# Side-chain replacements in a minibinder against a sirtuin-type deacetylase

The target is a deacetylase sirtuin-type domain-containing protein from Saccharomycetales.

Target sequence: MSNSEEDEKQLRSFQRYLLQAERVLCIVGAGLSQSSGIPTYQLQRGSWKGYTSLDLATPEAFQANPGLVWLFYSNRRYIAMRAKPNRGHYALAELSRRMSERNRNALVVTQNVDGLHRRADQPEEKLCELHGSLFDLRCTSFFCTFKGSNTRDLFLTAKLREHTPRDAGVKRRYKAELQDSKRAKTGPSGSILTTSHEHDESLSSSDFDPLPHLDEETLPHCPKCHEGLLRPGVVWFGEPLPLLQMDKVDTFFAAGNKDNTSHSDLVLVIGTSGKVWPAMGYVERCRQNGGRIAIFNTKIDDKDALRQDKSCWAFEGEAAYWLPRALEPIIGHNLGSTMRR

Starting binder sequence: MKITAEEYVKFMKVFNEVTKELFEGENEDESIEEAKKKYGAKSPEELNLILLGQVIKSSKELGLTKEQIDELLYKSGGYTVDRAEEELKELRKK

Predicted starting complex, target first:
Amino acid sequence: MSNSEEDEKQLRSFQRYLLQAERVLCIVGAGLSQSSGIPTYQLQRGSWKGYTSLDLATPEAFQANPGLVWLFYSNRRYIAMRAKPNRGHYALAELSRRMSERNRNALVVTQNVDGLHRRADQPEEKLCELHGSLFDLRCTSFFCTFKGSNTRDLFLTAKLREHTPRDAGVKRRYKAELQDSKRAKTGPSGSILTTSHEHDESLSSSDFDPLPHLDEETLPHCPKCHEGLLRPGVVWFGEPLPLLQMDKVDTFFAAGNKDNTSHSDLVLVIGTSGKVWPAMGYVERCRQNGGRIAIFNTKIDDKDALRQDKSCWAFEGEAAYWLPRALEPIIGHNLGSTMRR
Amino acid sequence: MKITAEEYVKFMKVFNEVTKELFEGENEDESIEEAKKKYGAKSPEELNLILLGQVIKSSKELGLTKEQIDELLYKSGGYTVDRAEEELKELRKK
């Protein structure tokens, strides 16, 4: 009972400040996509057939075995395409639109690569995808500048379609993730960091199907130059974060510097603890300008302390539950009509 | 001060490489705890400052000046080289 009353007090206080906020930065972590039924954190970093993201999400791995890397990303693309945006995604998209109508600014900065914000009609100019997207494609040819996006095709080639599972296992993996993850990990490939030990005799488990050999000719090729192999448009380990996406963040903060009166800044920290870079850095920059912070996460260890701080709010639970409620004074009640599209 | 695209790319490559371990675990909490153990950090705040120190060091090795690093750090999160070093020093006194 007292928690419900404290939640309502937090909500009313937050909403009063939200109505005055001139700039809202929304930092989105994996927790928002988990409410859509996918383990997005693991989508970028989890194991697949005994490999980890560290094994495969590198330029070196792609150069050495582009077929294997494409099988990995074909699997990730399929998992992400079967998920749907949740009410949190739609609430943030509507926030960006409504803030723009008021000559104010709401920018979404996400670490996720699943494309769910785009599918919720998040305005492109109000979306920064720090690590790129599973659905962006770039040509690897030296002289070609092709960059494109393909969210219409589940599979980019016939061979990728042939070797990418399409069953209901995605939902089963979600609901039984702990149990199935332990079974998958307790075999010889149980450590994600040790997947390079494939010739260990304990790895003879029948859970590992033979990997197909995919000739480079069967992989996606550039529609512009017709020779270059396409790569996924995600940020690999050892690569820079995308300049065009980061320019959106610079523009967001530069507008406030020009105004000199940025005391109405607000940061929403969604589906992440906000305790590490880059979320911590953006929070710090907001605080330096006198802004306030609202945390939306399934677990908030210091919730009571945050709620005693006049510059902070804490909403413990699913962000898909809290965001539509917290943002209602700006986005209204009719979020469902957008979601039915 | 204006930062060229080349200088930005150098900085961001260093940043991504240094922070990659924050993405190695099964979830955010596990990744943070694993990185804390590797770097001997007692808190996520200390971990961030240690990693930021490595970003600064590697950026200087690629030829970025202190002024360029200051601007990129400030735009990324409100830090300067001197502030990052001082905060780490203060945190370790506790």
């Amino acid at each position: 009972m007292s928690n419900s009353e404290e939640d309502e007090k937090q909500l009313r206080s937050f909403q009063r400040y939200l109505l005055q906020a001139e700039r809202v930065l929304c930092i989105v972590g994996a927790g928002l996509s988990q409410s859509s039924g996918i383990p997005t954190y693991q989508l970028q970093r989890g194991s697949w057939k005994g490999y980890t993201s560290l094994d495969l999400a590198t330029p070196e791995a792609f150069q050495a075995n582009p077929g294997l890397v494409w099988l990995f990303y074909s699997n990730r693309r399929y998992i992400a395409m079967r998920a749907k945006p949740n009410r949190g995604h739609y609430a943030l998209a509507e926030l960006s639109r409504r803030m723009s109508e008021r000559n104010r600014n709401a920018l979404v900065v996400t670490q996720n690569v699943d494309g769910l914000h785009r599918r919720a009609d998040q305005p492109e100019e109000k979306l920064c995808e720090l690590h790129g997207s599973l659905f962006d494609l770039r040509c690897t040819s030296f002289f070609c500048t092709f960059k494109g996006s393909n969210t219409r095709d589940l599979f980019l080639t016939a061979k990728l379609r042939e070797h990418t599972p399409r069953d209901a296992g995605v939902k089963r993996r979600y609901k039984a993730e702990l149990q199935d993850s332990k079974r998958a990990k307790t075999g010889p490939s149980g450590s994600i960091l040790t997947t390079s030990h494939e010739h260990d005799e304990s790895l003879s488990s029948s859970d590992f199907d033979p990997l197909p050999h995919l000739d480079e000719e069967t992989l996606p090729h550039c529609p512009k130059c017709h020779e270059g192999l396409l790569r996924p448009g995600v940020v690999w380990f050892g690569e820079p974060l995308p300049l065009l996406q980061m320019d959106k963040v610079d523009t967001f903060f530069a507008a406030g510097n020009k105004d000199n009166t940025s005391h109405s800044d607000l940061v929403l920290v969604i589906g992440t603890s906000g305790k590490v870079w880059p979320a911590m850095g953006y929070v710090e920059r907001c605080r330096q300008n006198g802004g306030r912070i609202a945390i939306f996460n399934t677990k908030i260890d210091d919730k009571d302390a945050l709620r005693q701080d006049k510059s902070c709010w804490a909403f413990e639970g699913e962000a898909a539950y809290w965001l539509p409620r917290a943002l209602e004074p700006i986005i209204g009640h009719n979020l469902g009509s957008t979601m039915r599209r | 001060m204006k930062i060229t695209a080349e200088e930005y790319v150098k900085f961001m490559k260093v940043f991504n490489e240094v922070t990659k371990e924050l993405f190695e675990g099964e979830n955010e909490d596990e990744s943070i705890e694993e990185a804390k153990k590797k770097y001997g950090a007692k808190s996520p705040e200390e971990l961030n400052l240690i990693l930021l120190g490595q970003v600064i060091k590697s950026s200087k090795e690629l030829g970025l000046t202190k002024e360029q690093i200051d601007e990129l750090l400030y735009k990324s999160g409100g830090y300067t080289v001197d502030r990052a070093e001082e905060e780490l020093k203060e945190l370790r006194k506790k």

All structures and binding outcomes described here are computed, not measured in experiments.

## The margins of the interface

Trial 1 changes binder Glu34 to Leu, in helix 2, and comes out far ahead of the starting design in the prediction. Neither side chain makes a lasting contact with the target, and binder Leu22 and Glu28 lose their interactions with target Tyr41, so the contacts do not explain the gain. Leucine may act indirectly, through the binder's own fold. This variant becomes the current lead.

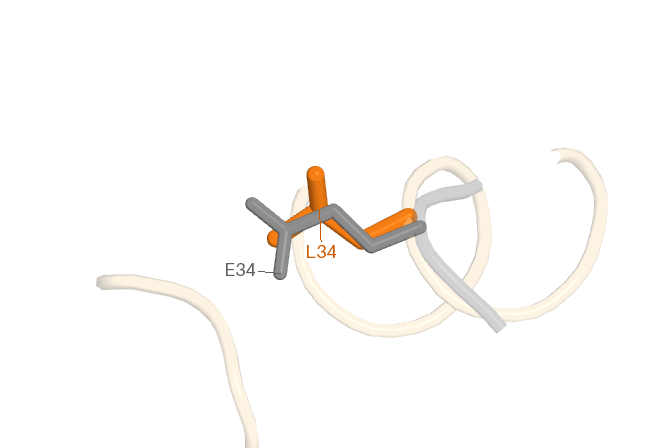
Binder Glu34 to Leu, with the old side chain in gray and the new one in orange; target residues, blue in the close-ups, are too distant to appear here. Only one of the repeated predictions is pictured each time, with dashes for its possible hydrogen bonds; the discussion ignores those that don't recur across predictions.

In trial 2, binder Tyr74 to Leu, in helix 4, scores about level with the current lead. The tyrosine grazes target Arg285 and Gln288, and the leucine grazes only Arg285. The aromatic ring seems to contribute little in this design. The replacement is not retained.

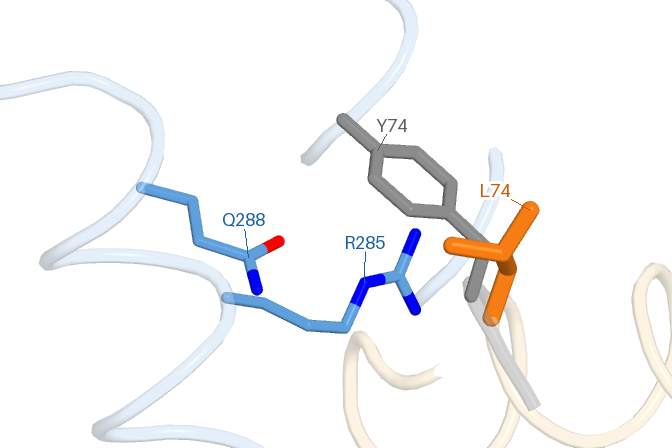
Binder Tyr74 to Leu, beside target Arg285 and Gln288.

Trial 3, binder Asp29 to Glu in helix 2, leaves the prediction essentially unchanged. The longer acid turns a faint contact with target Lys299 into a salt bridge. Such pairs often yield little when water competes for the charges, which may be the case here. Asp29 stays.

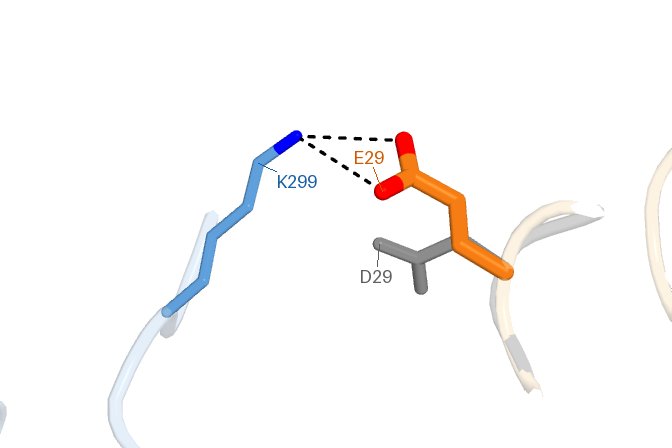
Binder Asp29 to Glu, with target Lys299.

## Helix 1 and the loop that follows it

Binder Phe23 to Asn, the loop replacement in trial 4, scores below the current lead. Phenylalanine lightly touches target Gln44, Arg45, Gln111 and His131, whereas asparagine only brushes target Phe237. Binder Asn16 also loses its hydrogen bond to the backbone of target Trp236. The large ring probably fills space that a small polar group cannot, and it is kept.

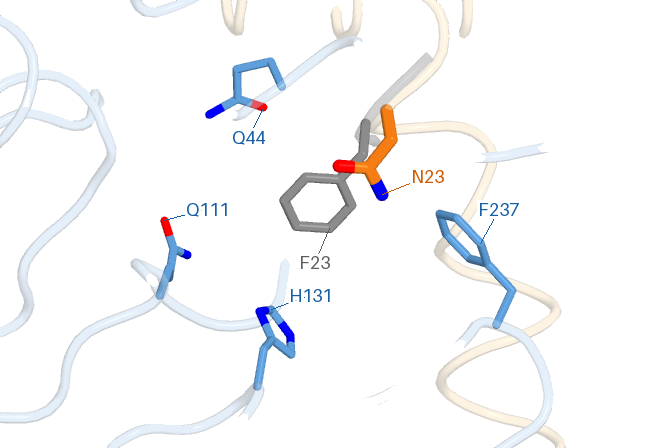
Binder Phe23 to Asn, among target Gln44, Gln111, His131 and Phe237.

Trial 5 combines binder Leu22 to Trp, in helix 1, with Asn27 to Tyr, in the loop, and comes out far behind in the prediction. In the current lead, Leu22 rests against the hydrophobic target residues Val276 and Trp277, while Asn27 skims target Thr40 and Gln44. The variant cannot be placed reliably on the target, so its contacts are unknown. Added bulk may be the cause, but neither replacement can be blamed alone. Both are dropped.

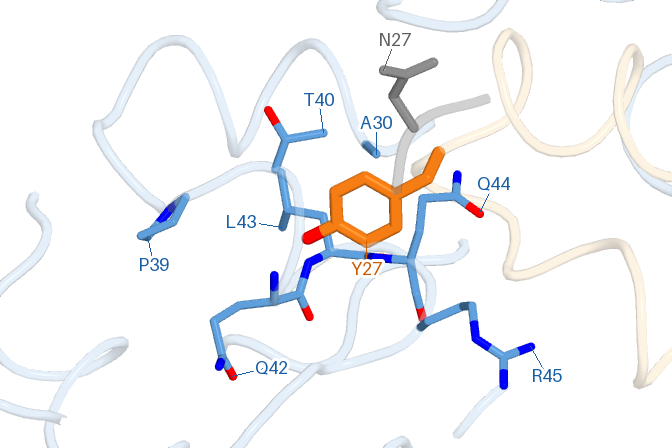
Binder Asn27 to Tyr, overlaid on the earlier design's pose near target Thr40, Gln42, Gln44 and Arg45.

With binder Lys13 to Tyr in helix 1, trial 6 scores below the current lead. Lysine lies along target Glu239 and Pro240, and tyrosine trades these contacts for one with target Gly238. A flexible, positive side chain plausibly suits the neighborhood of the glutamate better than a neutral ring does. Lys13 remains.

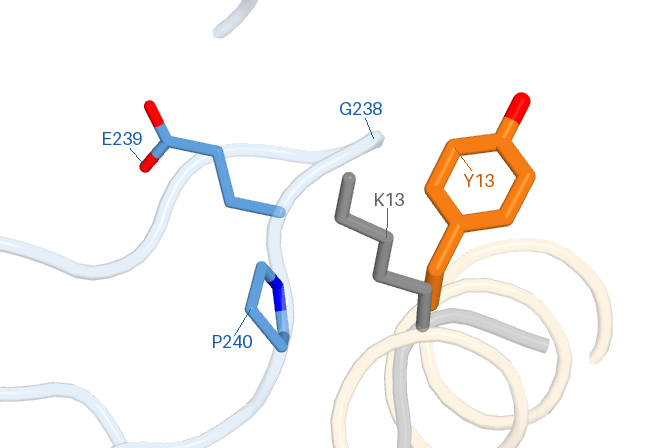
Binder Lys13 to Tyr, next to target Gly238, Glu239 and Pro240.

## Contacts from helices 3 and 4

Trial 7 changes binder Tyr74 to Ser and comes out roughly even with the current lead. Like leucine, serine keeps a marginal contact with target Arg285 and gives up the one with Gln288. Aromatic, aliphatic and small polar residues thus fare alike, which suggests a tolerant position in helix 4. The tyrosine is left in place.

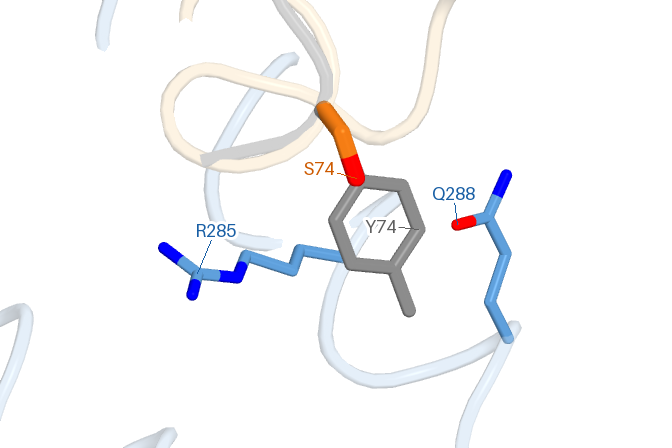
Binder Tyr74 to Ser, with target Arg285 and Gln288.

In trial 8, binder Asn48 to Leu, in helix 3, scores far below the current lead. The asparagine hydrogen-bonds to the backbone of target Lys275 and Trp277 and fits against Val276, Trp277 and Met280. No dependable bound arrangement emerges for the variant. Leucine is similar in size but has no side-chain amide, so it likely leaves those target backbone groups without partners. Asn48 is retained.

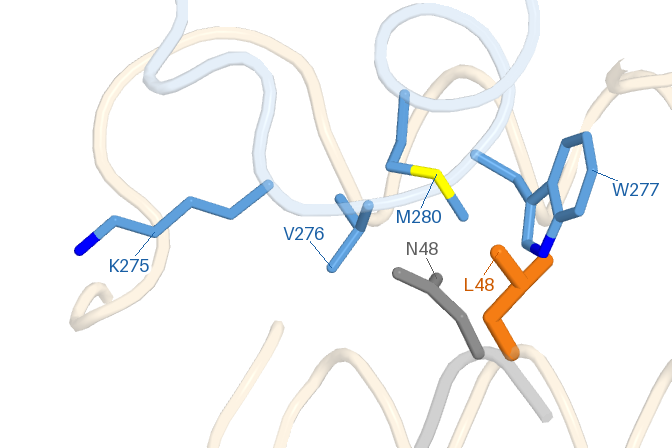
Binder Asn48 to Leu, superimposed on the earlier design's pose with target Lys275, Val276, Trp277 and Met280.

Trial 9 alters the adjacent binder residue, Leu47 to Phe, and comes out behind in the prediction. Leucine has no persistent target contact. Phenylalanine just reaches target Val276, and the backbone of binder Leu22 gains a hydrogen bond to target Gln44. These additions do not account for the decline, although the ring may fit poorly within the binder. The replacement is discarded.

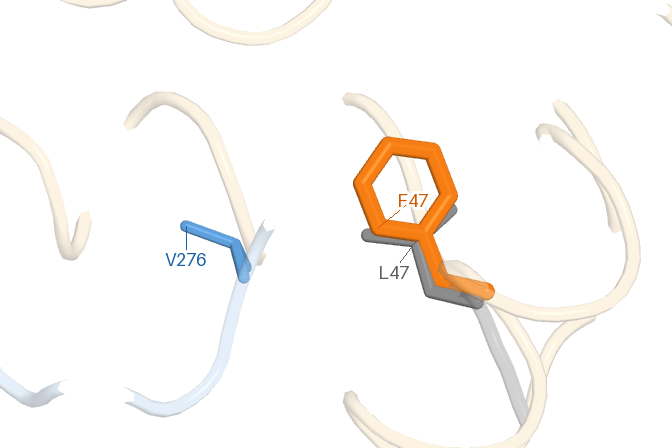
Binder Leu47 to Phe, near target Val276.

Binder Pro44 to Leu, also in helix 3, puts trial 10 below the current lead. Proline sits against target Lys275, and leucine extends that contact to Val276. Meanwhile, binder Glu28 loses its packing against target Thr272 and its hydrogen bond to the Ser273 backbone, and binder Lys13 loses its packing against target Glu239. The larger residue may shift the binder, gaining local contact at a cost elsewhere. Pro44 stays.

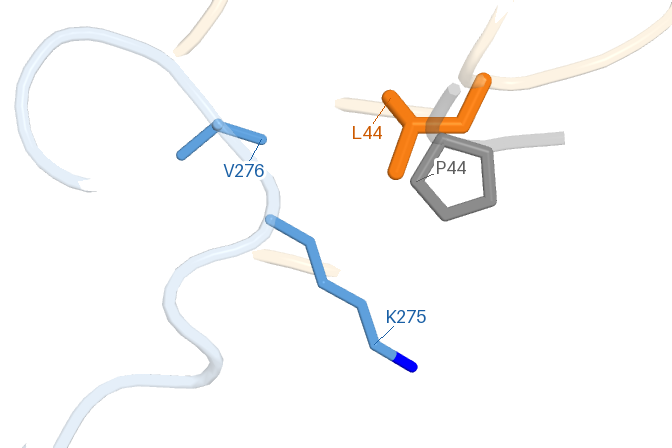
Binder Pro44 to Leu, beside target Lys275 and Val276.

## The loop facing target Thr40 through Ser47

Trial 11, binder Glu26 to Val, comes out behind in the prediction. This loop glutamate makes glancing contact with target Thr40, Tyr41, Gln44 and Ser47, and valine does the same with Thr40, Tyr41 and Arg45. Such light contacts explain little, but an acid may suit this polar, arginine-bearing stretch better than a branched hydrocarbon. Valine is not adopted.

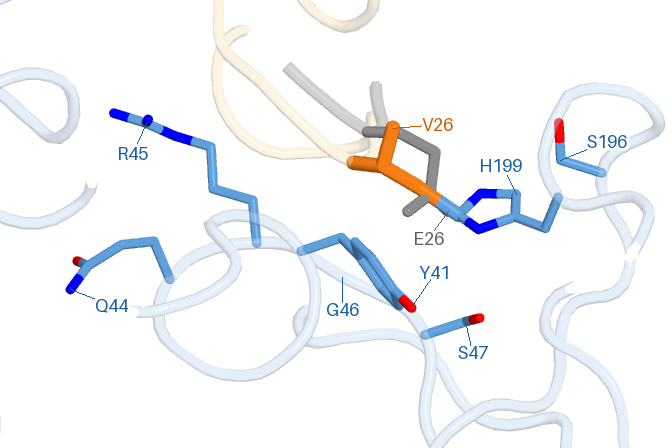
Binder Glu26 to Val, with target residues including Tyr41, Gln44, Arg45 and Ser47.

At the same binder position, Glu26 to Arg scores far below the current lead in trial 12. The arginine lies against target Gln44, and its backbone hydrogen-bonds to target Thr40, so it makes closer contact than the glutamate does. Charge could explain both results: near target Arg45, removing the negative charge would be costly, and reversing it more so. Glu26 is kept.

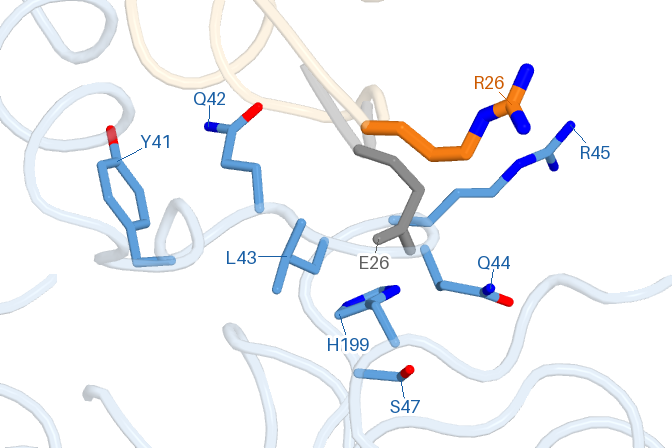
Binder Glu26 to Arg, with target residues including Tyr41, Gln42, Gln44 and Arg45.

## Helices 1 and 4 and the loop around binder Glu24

In trial 13, binder Tyr8 to Lys, in helix 1, scores above the current lead. Tyrosine contacts target Leu243 and Met246, whereas lysine contacts only Leu243. Elsewhere, binder Tyr79 gains packing against target Glu284. The hydrocarbon stem of lysine may supply enough nonpolar contact while its charge complements nearby target Asp247 and Asp250, although no salt bridge is seen. Lys8 joins Leu34 in the current lead.

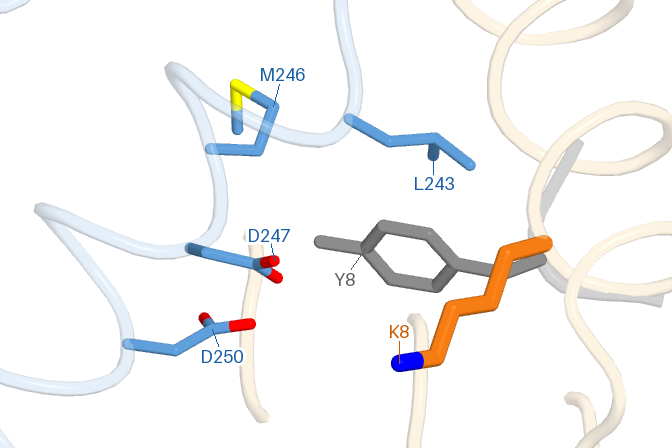
Binder Tyr8 to Lys, near target Leu243, Met246, Asp247 and Asp250.

Trial 14 pairs binder Glu24 to Gln, in the loop, with Gly77 to Asp, in helix 4, and comes out ahead in the prediction. Glu24 leans on target Leu54 and hydrogen-bonds through its backbone to target Arg45, while Gln24 only brushes these residues and Phe237. Gly77 lies loosely near target Trp277, Gly281, Glu284 and Arg285, and Asp77 settles against Gly281. In addition, binder Met12 gains a backbone-to-backbone hydrogen bond with target Leu241, and binder Thr19 and Leu22 gain packing against target Trp277. Helix 1 appears better seated, but the credit cannot be assigned to either replacement. Both are carried forward.

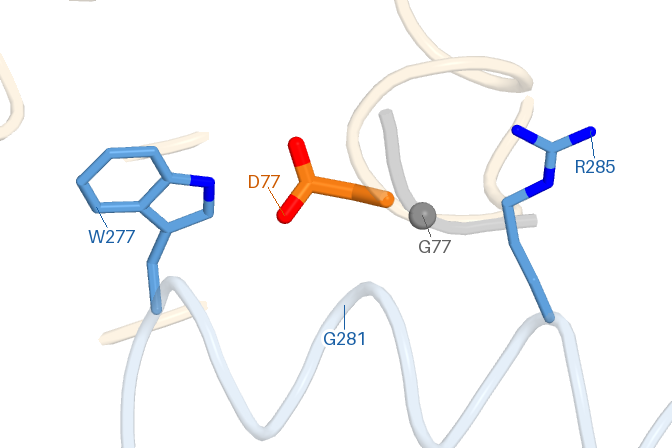
Binder Gly77 to Asp, with target Trp277, Gly281 and Arg285.

Binder Ser76 to Glu, in helix 4, leaves trial 15 far behind in the prediction. The small serine makes only slight contact with target Trp277, Gly281 and Tyr282. Glutamate brings a negative charge close to target Asp250, making repulsion a likely cause. The binder's loop also loses backbone hydrogen bonds, from Phe23 and Gly25 to target Arg45 and from Glu26 to target Tyr41. New packing of binder Phe23 and Glu28 against Tyr41 does not compensate, and Ser76 remains.

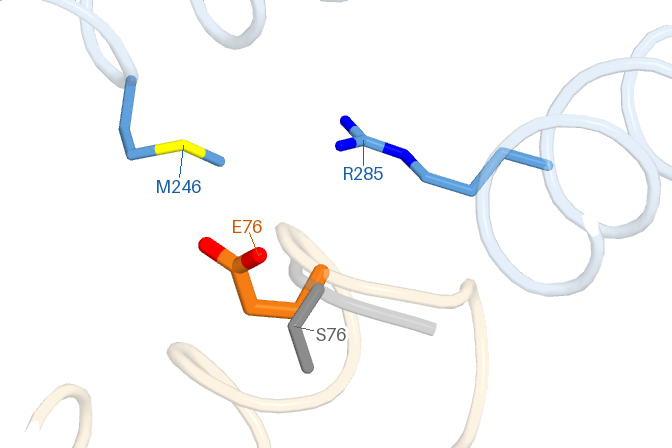
Binder Ser76 to Glu, with target Met246 and Arg285.

## Contacts with the target loops at Glu239 and Val276

Trial 16 changes binder Lys13 to His and scores below the current lead. Histidine preserves the contacts with target Glu239 and Pro240 and adds a hydrogen bond to the Gly238 backbone, but the binder's loop loses backbone hydrogen bonds to target Thr40 and Arg45. Since both tyrosine and histidine fall behind, lost local packing cannot be the whole explanation. Neither ring offers lysine's flexibility or dependable positive charge, which may be what matters. Lys13 is kept.

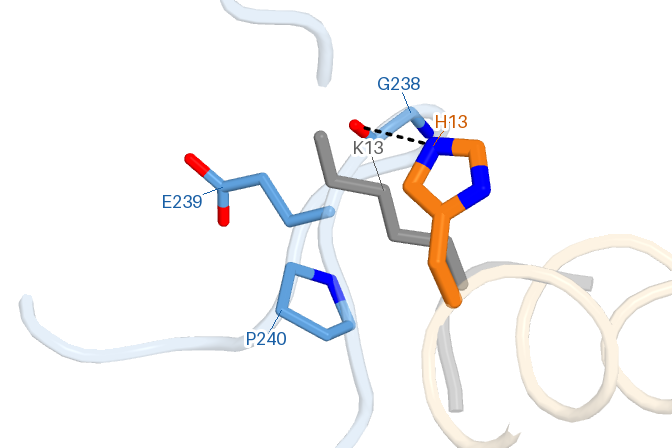
Binder Lys13 to His, beside target Gly238, Glu239 and Pro240.

In trial 17, binder Ile32 to Tyr, in helix 2, comes out far behind in the prediction. Both side chains rest on target Val276, but other contacts rearrange. Binder Val18 and Leu51 gain contact with target Trp277, binder Phe23 exchanges target His131 and Trp277 for Phe237, and binder Met12 loses its backbone hydrogen bond with target Leu241. The bulkier ring probably changes how the binder sits. The replacement is not retained.

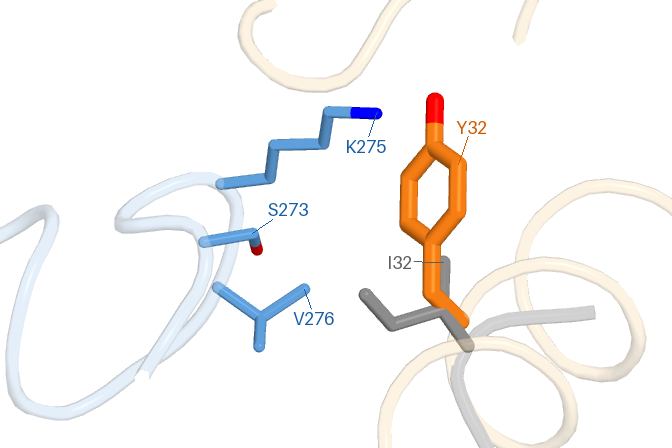
Binder Ile32 to Tyr, near target Ser273, Lys275 and Val276.

## The interface as a whole

The best design in the series is that of trial 14, which carries Tyr8 to Lys, Glu24 to Gln, Glu34 to Leu and Gly77 to Asp. It scores far above the starting design, and its interface is predicted with confidence.

Final binder sequence: MKITAEEKVKFMKVFNEVTKELFQGENEDESIELAKKKYGAKSPEELNLILLGQVIKSSKELGLTKEQIDELLYKSDGYTVDRAEEELKELRKK

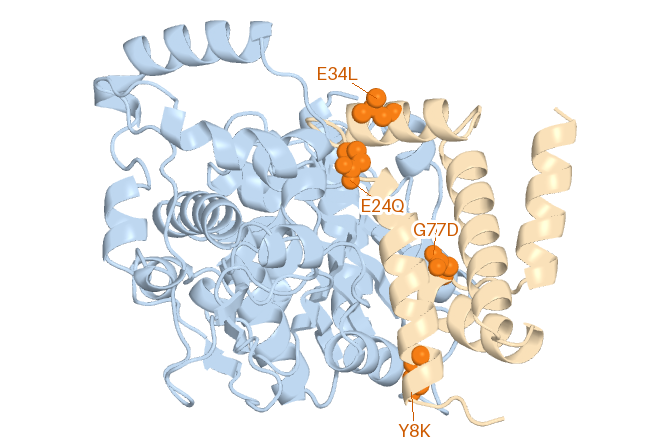
The whole final complex, with the target in pale blue, the binder in pale orange and the side chains that differ from the start as orange spheres.

The predictions favor a close fit around target Lys275, Val276 and Trp277. Binder position 48 is best served by an amide that bonds to the target backbone, accompanied by the moderately sized nonpolar residues Leu22, Ile32 and Pro44. Along helix 1, lysine is preferred at binder positions 8 and 13, both near target acids. Binder Met12, Asn16 and Glu28 add modelled hydrogen bonds to the target backbone, and binder Arg83 pairs with target Glu284, although none of these is varied.

In the binder's loop, the predictions favor an aromatic residue at position 23 and an acid at position 26, which forms a salt bridge with target Arg45 in the final model. They also favor a small neutral residue at binder position 76, Gln24 and Asp77 as a pair, and leucine at position 34 despite its lack of steady target contact. Binder positions 29 and 74 tolerate the replacements tried.

The changes to avoid, according to the predictions, are added bulk near target Val276, loss of the amide at binder position 48, a positive charge at position 26 and a negative charge at position 76. Several variants gain a local contact and still score lower, so any new contact should be weighed against those lost across the rest of the interface.